Student: The target is a YdhG-like domain-containing protein from Cytophagales, possibly just one domain of it, and the binder is a nanobody.

Target: MSPLEAYFDEKPEPLKGTLVALKQIIMSSDSQIEIAFKYRTAFFCIANKNVCYLSINTKGQLYIGFILGYKLQHPSLAVEGRKQIKVYYVDPNEDINLEELQEILHEVVALY

Starting nanobody: EVQLVESGGGLVQAGGSLRLSCVASGITDGLYFMAWYRQPPGNERDWVATITREGTYYADSVKGRFTVSRDNAKNTLYLQMNSLEPEDTATYYCWDVRTRIWGQGTLVTVSS

Predicted structure:
Amino acid sequence: MSPLEAYFDEKPEPLKGTLVALKQIIMSSDSQIEIAFKYRTAFFCIANKNVCYLSINTKGQLYIGFILGYKLQHPSLAVEGRKQIKVYYVDPNEDINLEELQEILHEVVALY
Amino acid sequence: EVQLVESGGGLVQAGGSLRLSCVASGITDGLYFMAWYRQPPGNERDWVATITREGTYYADSVKGRFTVSRDNAKNTLYLQMNSLEPEDTATYYCWDVRTRIWGQGTLVTVSS
Repeated sequence: MSPLEAYFDEKPEPLKGTLVALKQIIMSSDSQIEIAFKYRTAFFCIANKNVCYLSINTKGQLYIGFILGYKLQHPSLAVEGRKQIKVYYVDPNEDINLEELQEILHEVVALY
Repeated sequence: EVQLVESGGGLVQAGGSLRLSCVASGITDGLYFMAWYRQPPGNERDWVATITREGTYYADSVKGRFTVSRDNAKNTLYLQMNSLEPEDTATYYCWDVRTRIWGQGTLVTVSS
């Protein structure tokens, strides 16, 4: 089992299913996206450039971090004191807002 | 409440074809982000195919042989499986990406 496979498989529900769903949504936004295991988590890349990653903060909140966040305008993105990265929070106990996340991802992939 | 029920599995000879169905209830927005997974005996669930509003996506092992489709009027997701191989033997599950609800599965056995 690869480190990437283990990353997803080791998480308890509802976190595991949420992470798998986010992977599917992100991978489906652009055919050039490749997934990699970096910095102990899942990173999504286009042409070897990091686009976004999955992470859980110290408060236990799941988010997607967008590397070029400073170039993104979407109102659902949070800055959280960061210079460049913006984050999209996902509640594992709620349905995923597909329309909202796909809007963000369309803006993101256009930067690459 | 979302419920997914798969059917169409069975015993088929190598080289044969099957069409699996997944009937959804509780989905009101159409089947615009759904996936098929399969679990070979004694193994983990593997991604097979995804259908979104904009397109279809396939695992390399099934490309050119499997086709995912939907009929929103019947709230039904389909997986057409052609040129079946013994390695395709698995329980097949449909999965709703937004809600992360799984179906109960339908067994496909491909004999050599």

Where do they meet?

Tutor: On the target's helical stretch from Gly17 to Ser28, and around its nearby Pro92 to Leu98. Numbering is sequential along each chain, without an antibody scheme. All structures and binding outcomes here are computed rather than measured. Each edit is made on the template, meaning the best design so far.

Student: Does Y57S make a worse binder than the starting template?

Tutor: No, it is predicted to bind better. Tyr57 in CDR2 rests against target Ser28 and hydrogen-bonds to its backbone, while serine makes no steady contact. Binder Arg98 also stops packing against target Asp95. These losses don't explain the gain, but Ser57 joins the template.

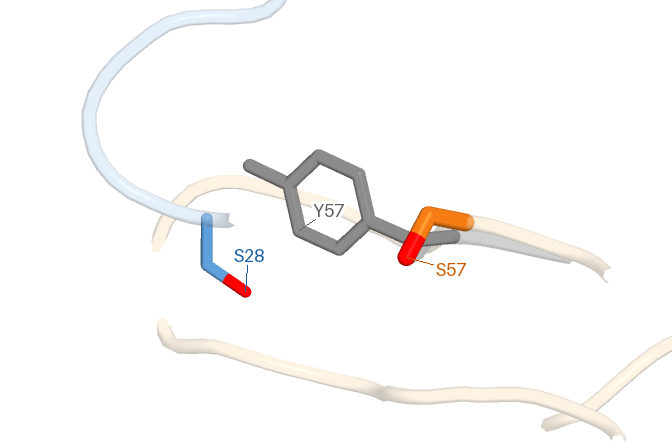
Y57S near target Ser28, with the old side chain gray, the new one orange and target residues blue. Dashes in these pictures mark polar contacts in a single prediction; the text goes by what most predictions agree on, which may be fewer bonds.

Student: What does F33Y do to the interaction?

Tutor: It is predicted to loosen it greatly. Phe33 in CDR1 lies against target Gln24, Ile25, Ser28 and Leu98. With tyrosine, no reliable complex emerges, perhaps because this partly greasy patch cannot accommodate the hydroxyl.

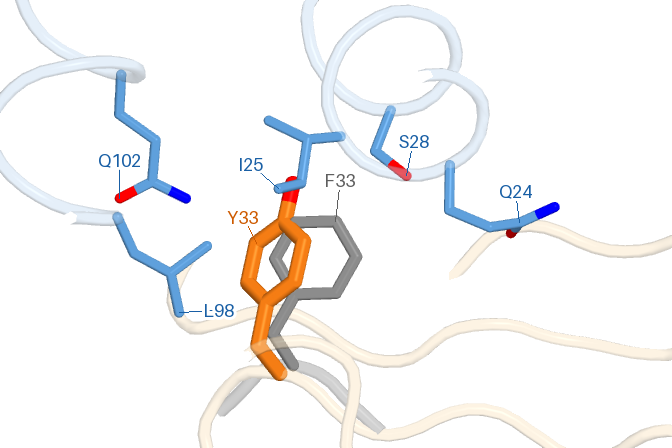
F33Y with target Gln24, Ile25, Ser28 and Leu98.

Student: Is F33L worth synthesizing for tighter binding?

Tutor: No, it is expected to bind far worse, and its placement is uncertain. Leucine is still hydrophobic, but may not cover the surface that the flat ring does.

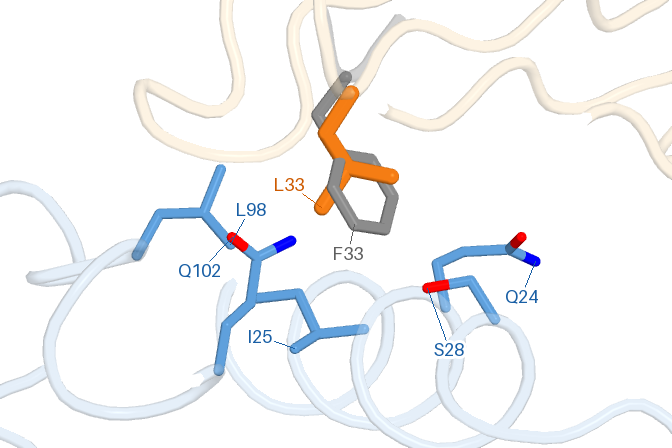
F33L with target Gln24, Ile25, Ser28 and Leu98.

Student: How would binding shift with T50A?

Tutor: It is predicted to weaken sharply. Thr50 in CDR2 hydrogen-bonds to target Gln24. Alanine has no hydroxyl to offer, which may be why the design finds no dependable pose.

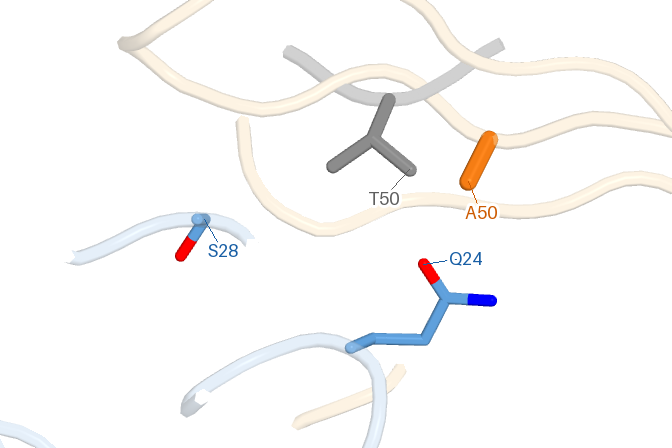
T50A with target Gln24 and Ser28.

Student: Would you keep R100G or drop it?

Tutor: Drop it; predicted binding suffers badly. Arg100 in CDR3 packs against target Gly17, Thr18, Ala21 and Ile96, and hydrogen-bonds to Thr18 and the backbone of Pro92 and Glu94. Glycine has no side chain for either job, and no clear pose remains.

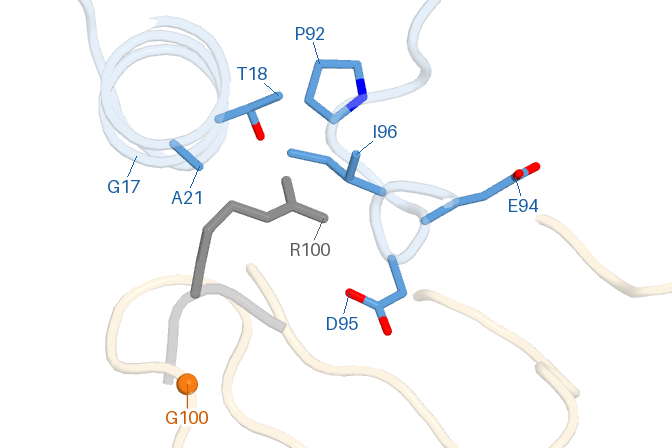
R100G with target Gly17, Thr18, Ala21, Pro92, Glu94 and Ile96.

Student: Is the binder worse than the template after F33I?

Tutor: Yes, far worse in the prediction. Isoleucine keeps the ring's contacts with target Ile25 and Leu98 but misses Gln24 and Ser28, suggesting that it covers too little. Binder Arg98 also loses its salt bridge to target Asp95.

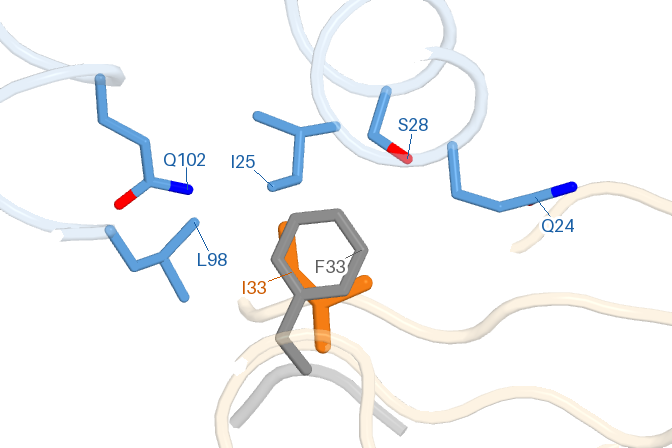
F33I with target Gln24, Ile25, Ser28 and Leu98.

Student: What does T99I do to the interaction?

Tutor: It loosens the modelled interaction severely, leaving no trustworthy pose. Thr99 in CDR3 only grazes target Asp95, which hardly explains so large a loss. A bigger, nonpolar side chain might sit poorly beside that charge or disturb the loop.

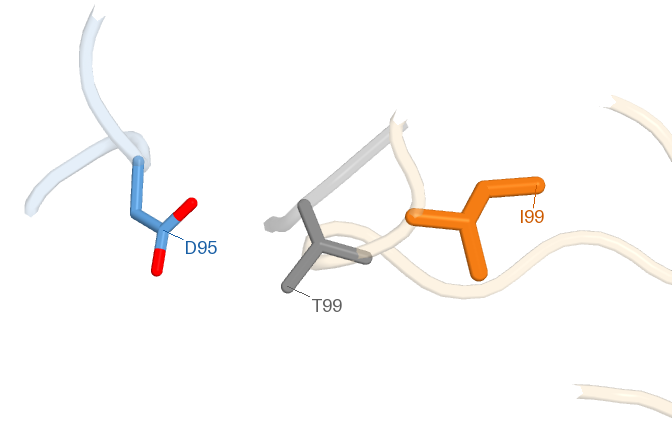
T99I laid onto the template's pose, near target Asp95.

Student: Is E54S worth making?

Tutor: Likely yes, as predicted binding improves. Neither glutamate nor serine at this CDR2 position touches the target steadily, so contacts give no explanation. Shedding a negative charge might help against a site with several acidic residues. The template now carries Ser54 and Ser57.

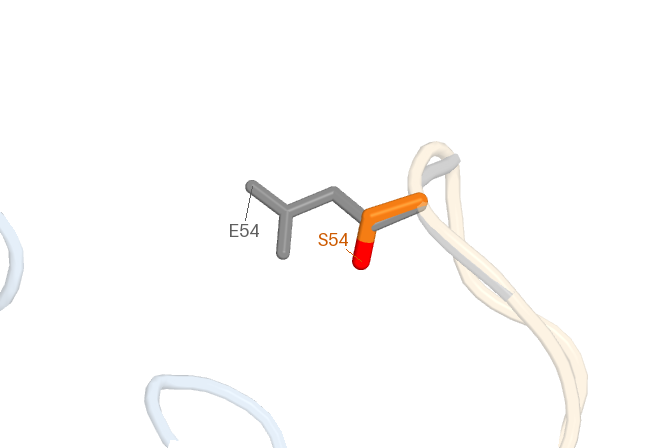
E54S, with no target residue close enough to draw.

Student: How would binding shift with R100H?

Tutor: It would likely weaken greatly, with no convincing complex predicted. Histidine is shorter than arginine and mostly neutral, so it probably cannot reach the backbone of target Pro92 and Glu94 while packing along the helix.

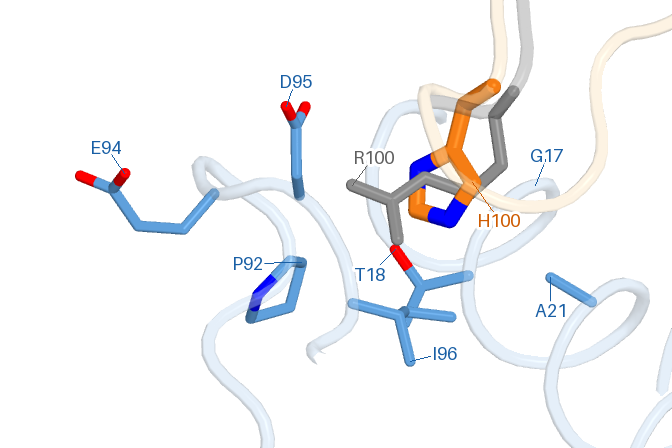
R100H with target Gly17, Thr18, Ala21, Pro92, Glu94 and Ile96.

Student: Keep T52N or drop it?

Tutor: Either way; predicted binding is about the same. Threonine and asparagine at this CDR2 position both just brush target Ser28, so little seems to depend on the choice. The template retains Thr52.

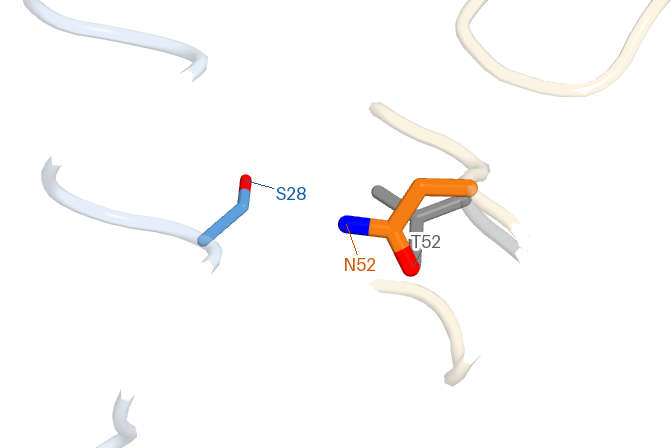
T52N near target Ser28.

Student: Does R98W make a worse binder than the template?

Tutor: Yes, a much worse one by prediction. Arg98 in CDR3 packs against target Asp95 and Ile96, with a salt bridge to the first and a backbone-to-backbone hydrogen bond to the second. With tryptophan the binder docks differently, and this residue meets target Gln102, Glu103 and His106, making a backbone hydrogen bond with the histidine. Losing the charge pair may unseat the original pose.

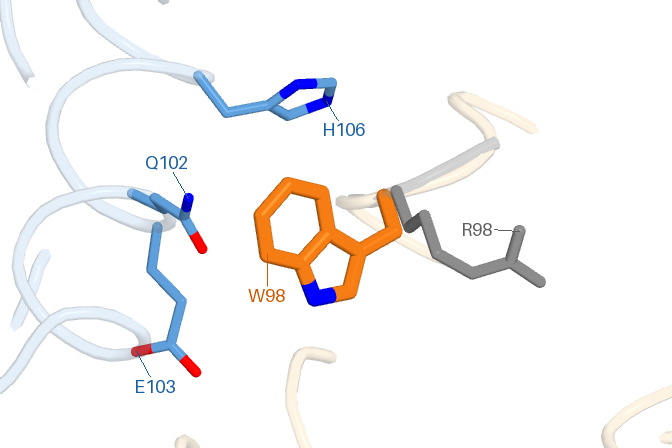
R98W with the old binder laid onto the new pose, beside target Gln102, Glu103 and His106.

Student: What does R98Y do to the interaction?

Tutor: It is predicted to loosen it drastically, and no pose is credible. Like tryptophan, tyrosine is bulky and uncharged, which again points to the salt bridge with target Asp95.

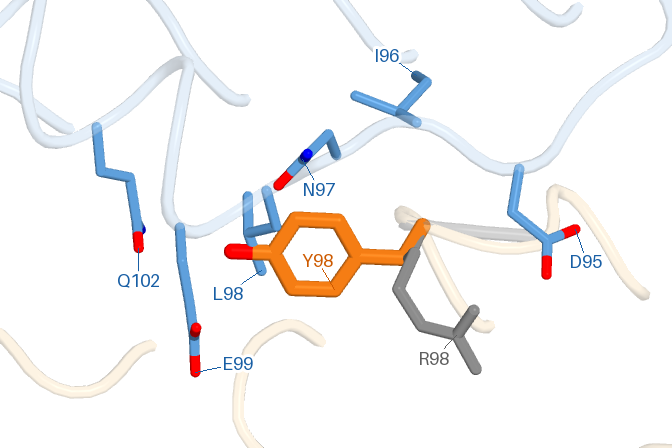
R98Y laid onto the template's pose, near target Asp95, Ile96 and Leu98.

Student: Is F33M worth synthesizing?

Tutor: No, its computed binding is far worse. Methionine keeps target Gln24, Ile25 and Leu98 but loses Ser28. Binder Tyr32 newly packs against target Leu98 and hydrogen-bonds to Gln102, yet that apparently cannot make up for trading a rigid ring for a flexible chain.

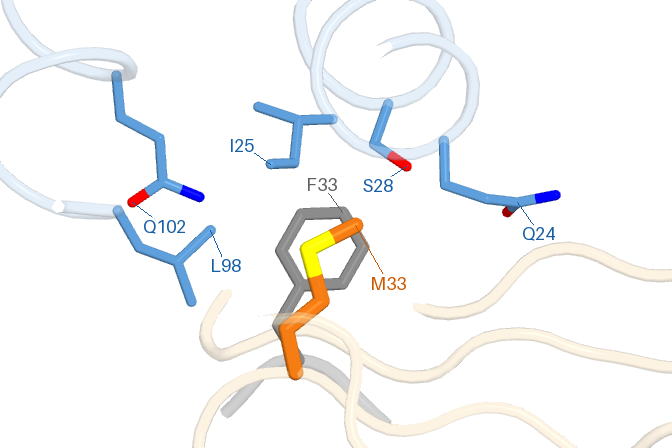
F33M with target Gln24, Ile25, Ser28, Leu98 and Gln102.

Student: How would binding shift with R100Y?

Tutor: It is expected to fall steeply, with no settled pose. Tyrosine can donate a hydrogen bond, but its stiff ring probably cannot follow arginine's path to the backbone of target Pro92 and Glu94.

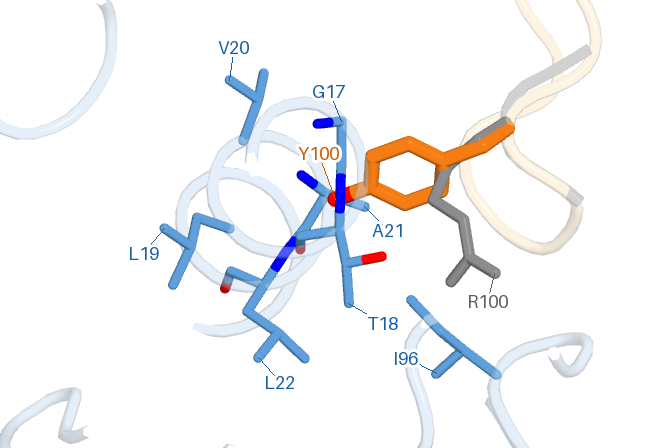
R100Y laid onto the template's pose, near target Gly17, Thr18, Ala21 and Ile96.

Student: Would you keep F33V?

Tutor: Drop it; predicted binding suffers heavily, and the binder cannot be placed reliably. Valine is small and branched, and presumably leaves much of the patch around target Ile25 and Leu98 unfilled.

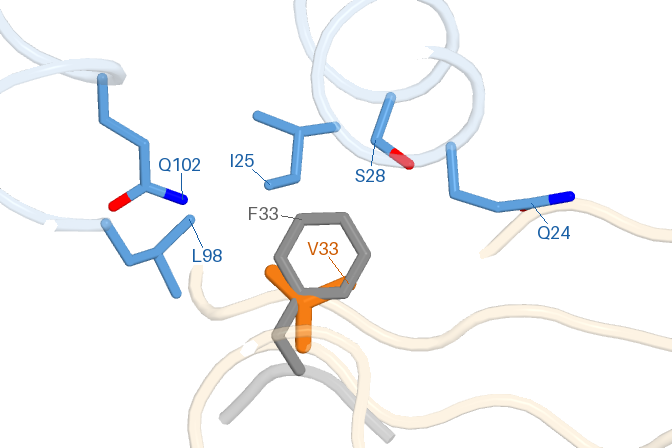
F33V with target Gln24, Ile25, Ser28 and Leu98.

Student: Is the binder worse than the template after R100L?

Tutor: Yes, it is predicted to be far worse, without a reliable pose. Leucine could mimic arginine's hydrocarbon stem, but its side chain cannot hydrogen-bond to the target's loop. Hydrophobic packing alone seems insufficient.

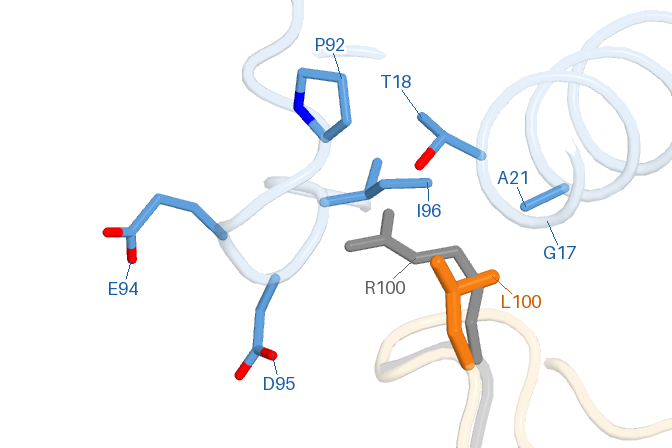
R100L laid onto the template's pose, near target Gly17, Thr18, Ala21, Pro92, Glu94 and Ile96.

Student: What does W95V do to the interaction?

Tutor: It greatly loosens the predicted interaction, and the docking becomes uncertain. Trp95 in CDR3 covers target Val20 and Ala21. Valine is probably too short to reach these small nonpolar side chains.

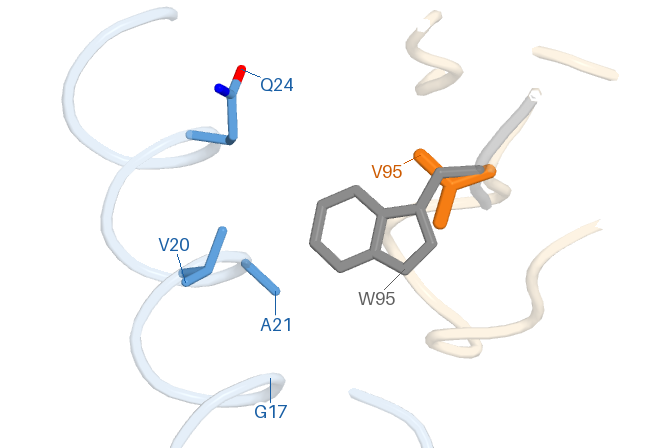
W95V laid onto the template's pose, near target Val20 and Ala21.

Student: Which design is best overall?

Tutor: The one with Y57S and E54S. It is predicted to bind far better than the start, with a confidently modelled interface, although neither serine makes a steady contact.

Final nanobody: EVQLVESGGGLVQAGGSLRLSCVASGITDGLYFMAWYRQPPGNERDWVATITRSGTSYADSVKGRFTVSRDNAKNTLYLQMNSLEPEDTATYYCWDVRTRIWGQGTLVTVSS

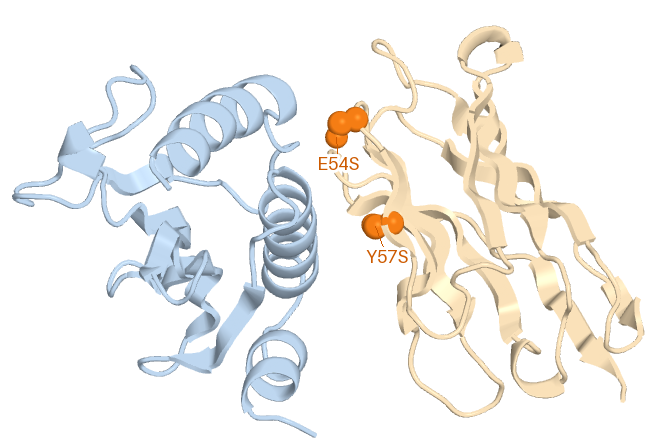
The final complex, with the target pale blue, the binder pale orange and the changed side chains as orange spheres.

Student: So what does this target want from a binder?

Tutor: Along the target helix, the predictions favor broad aromatic side chains, with binder Phe33 over Gln24, Ile25, Ser28 and nearby Leu98, and Trp95 over Val20 and Ala21. Binder Val97 adds packing against Ala21 and Ile25, though no edit tests it, and Thr50 supplies a hydrogen bond to Gln24.

At the target loop, they favor long, positively charged side chains, with binder Arg98 pairing with Asp95 and Arg100 reaching the backbone of Pro92 and Glu94. Between the arginines, threonine suits position 99 better than isoleucine. In CDR2, serine is favored at 54 and 57, while 52 accepts threonine or asparagine.

They argue against replacing either arginine with a neutral residue, removing the hydroxyl at 50, shrinking Trp95, or swapping Phe33 for an aliphatic residue or even tyrosine.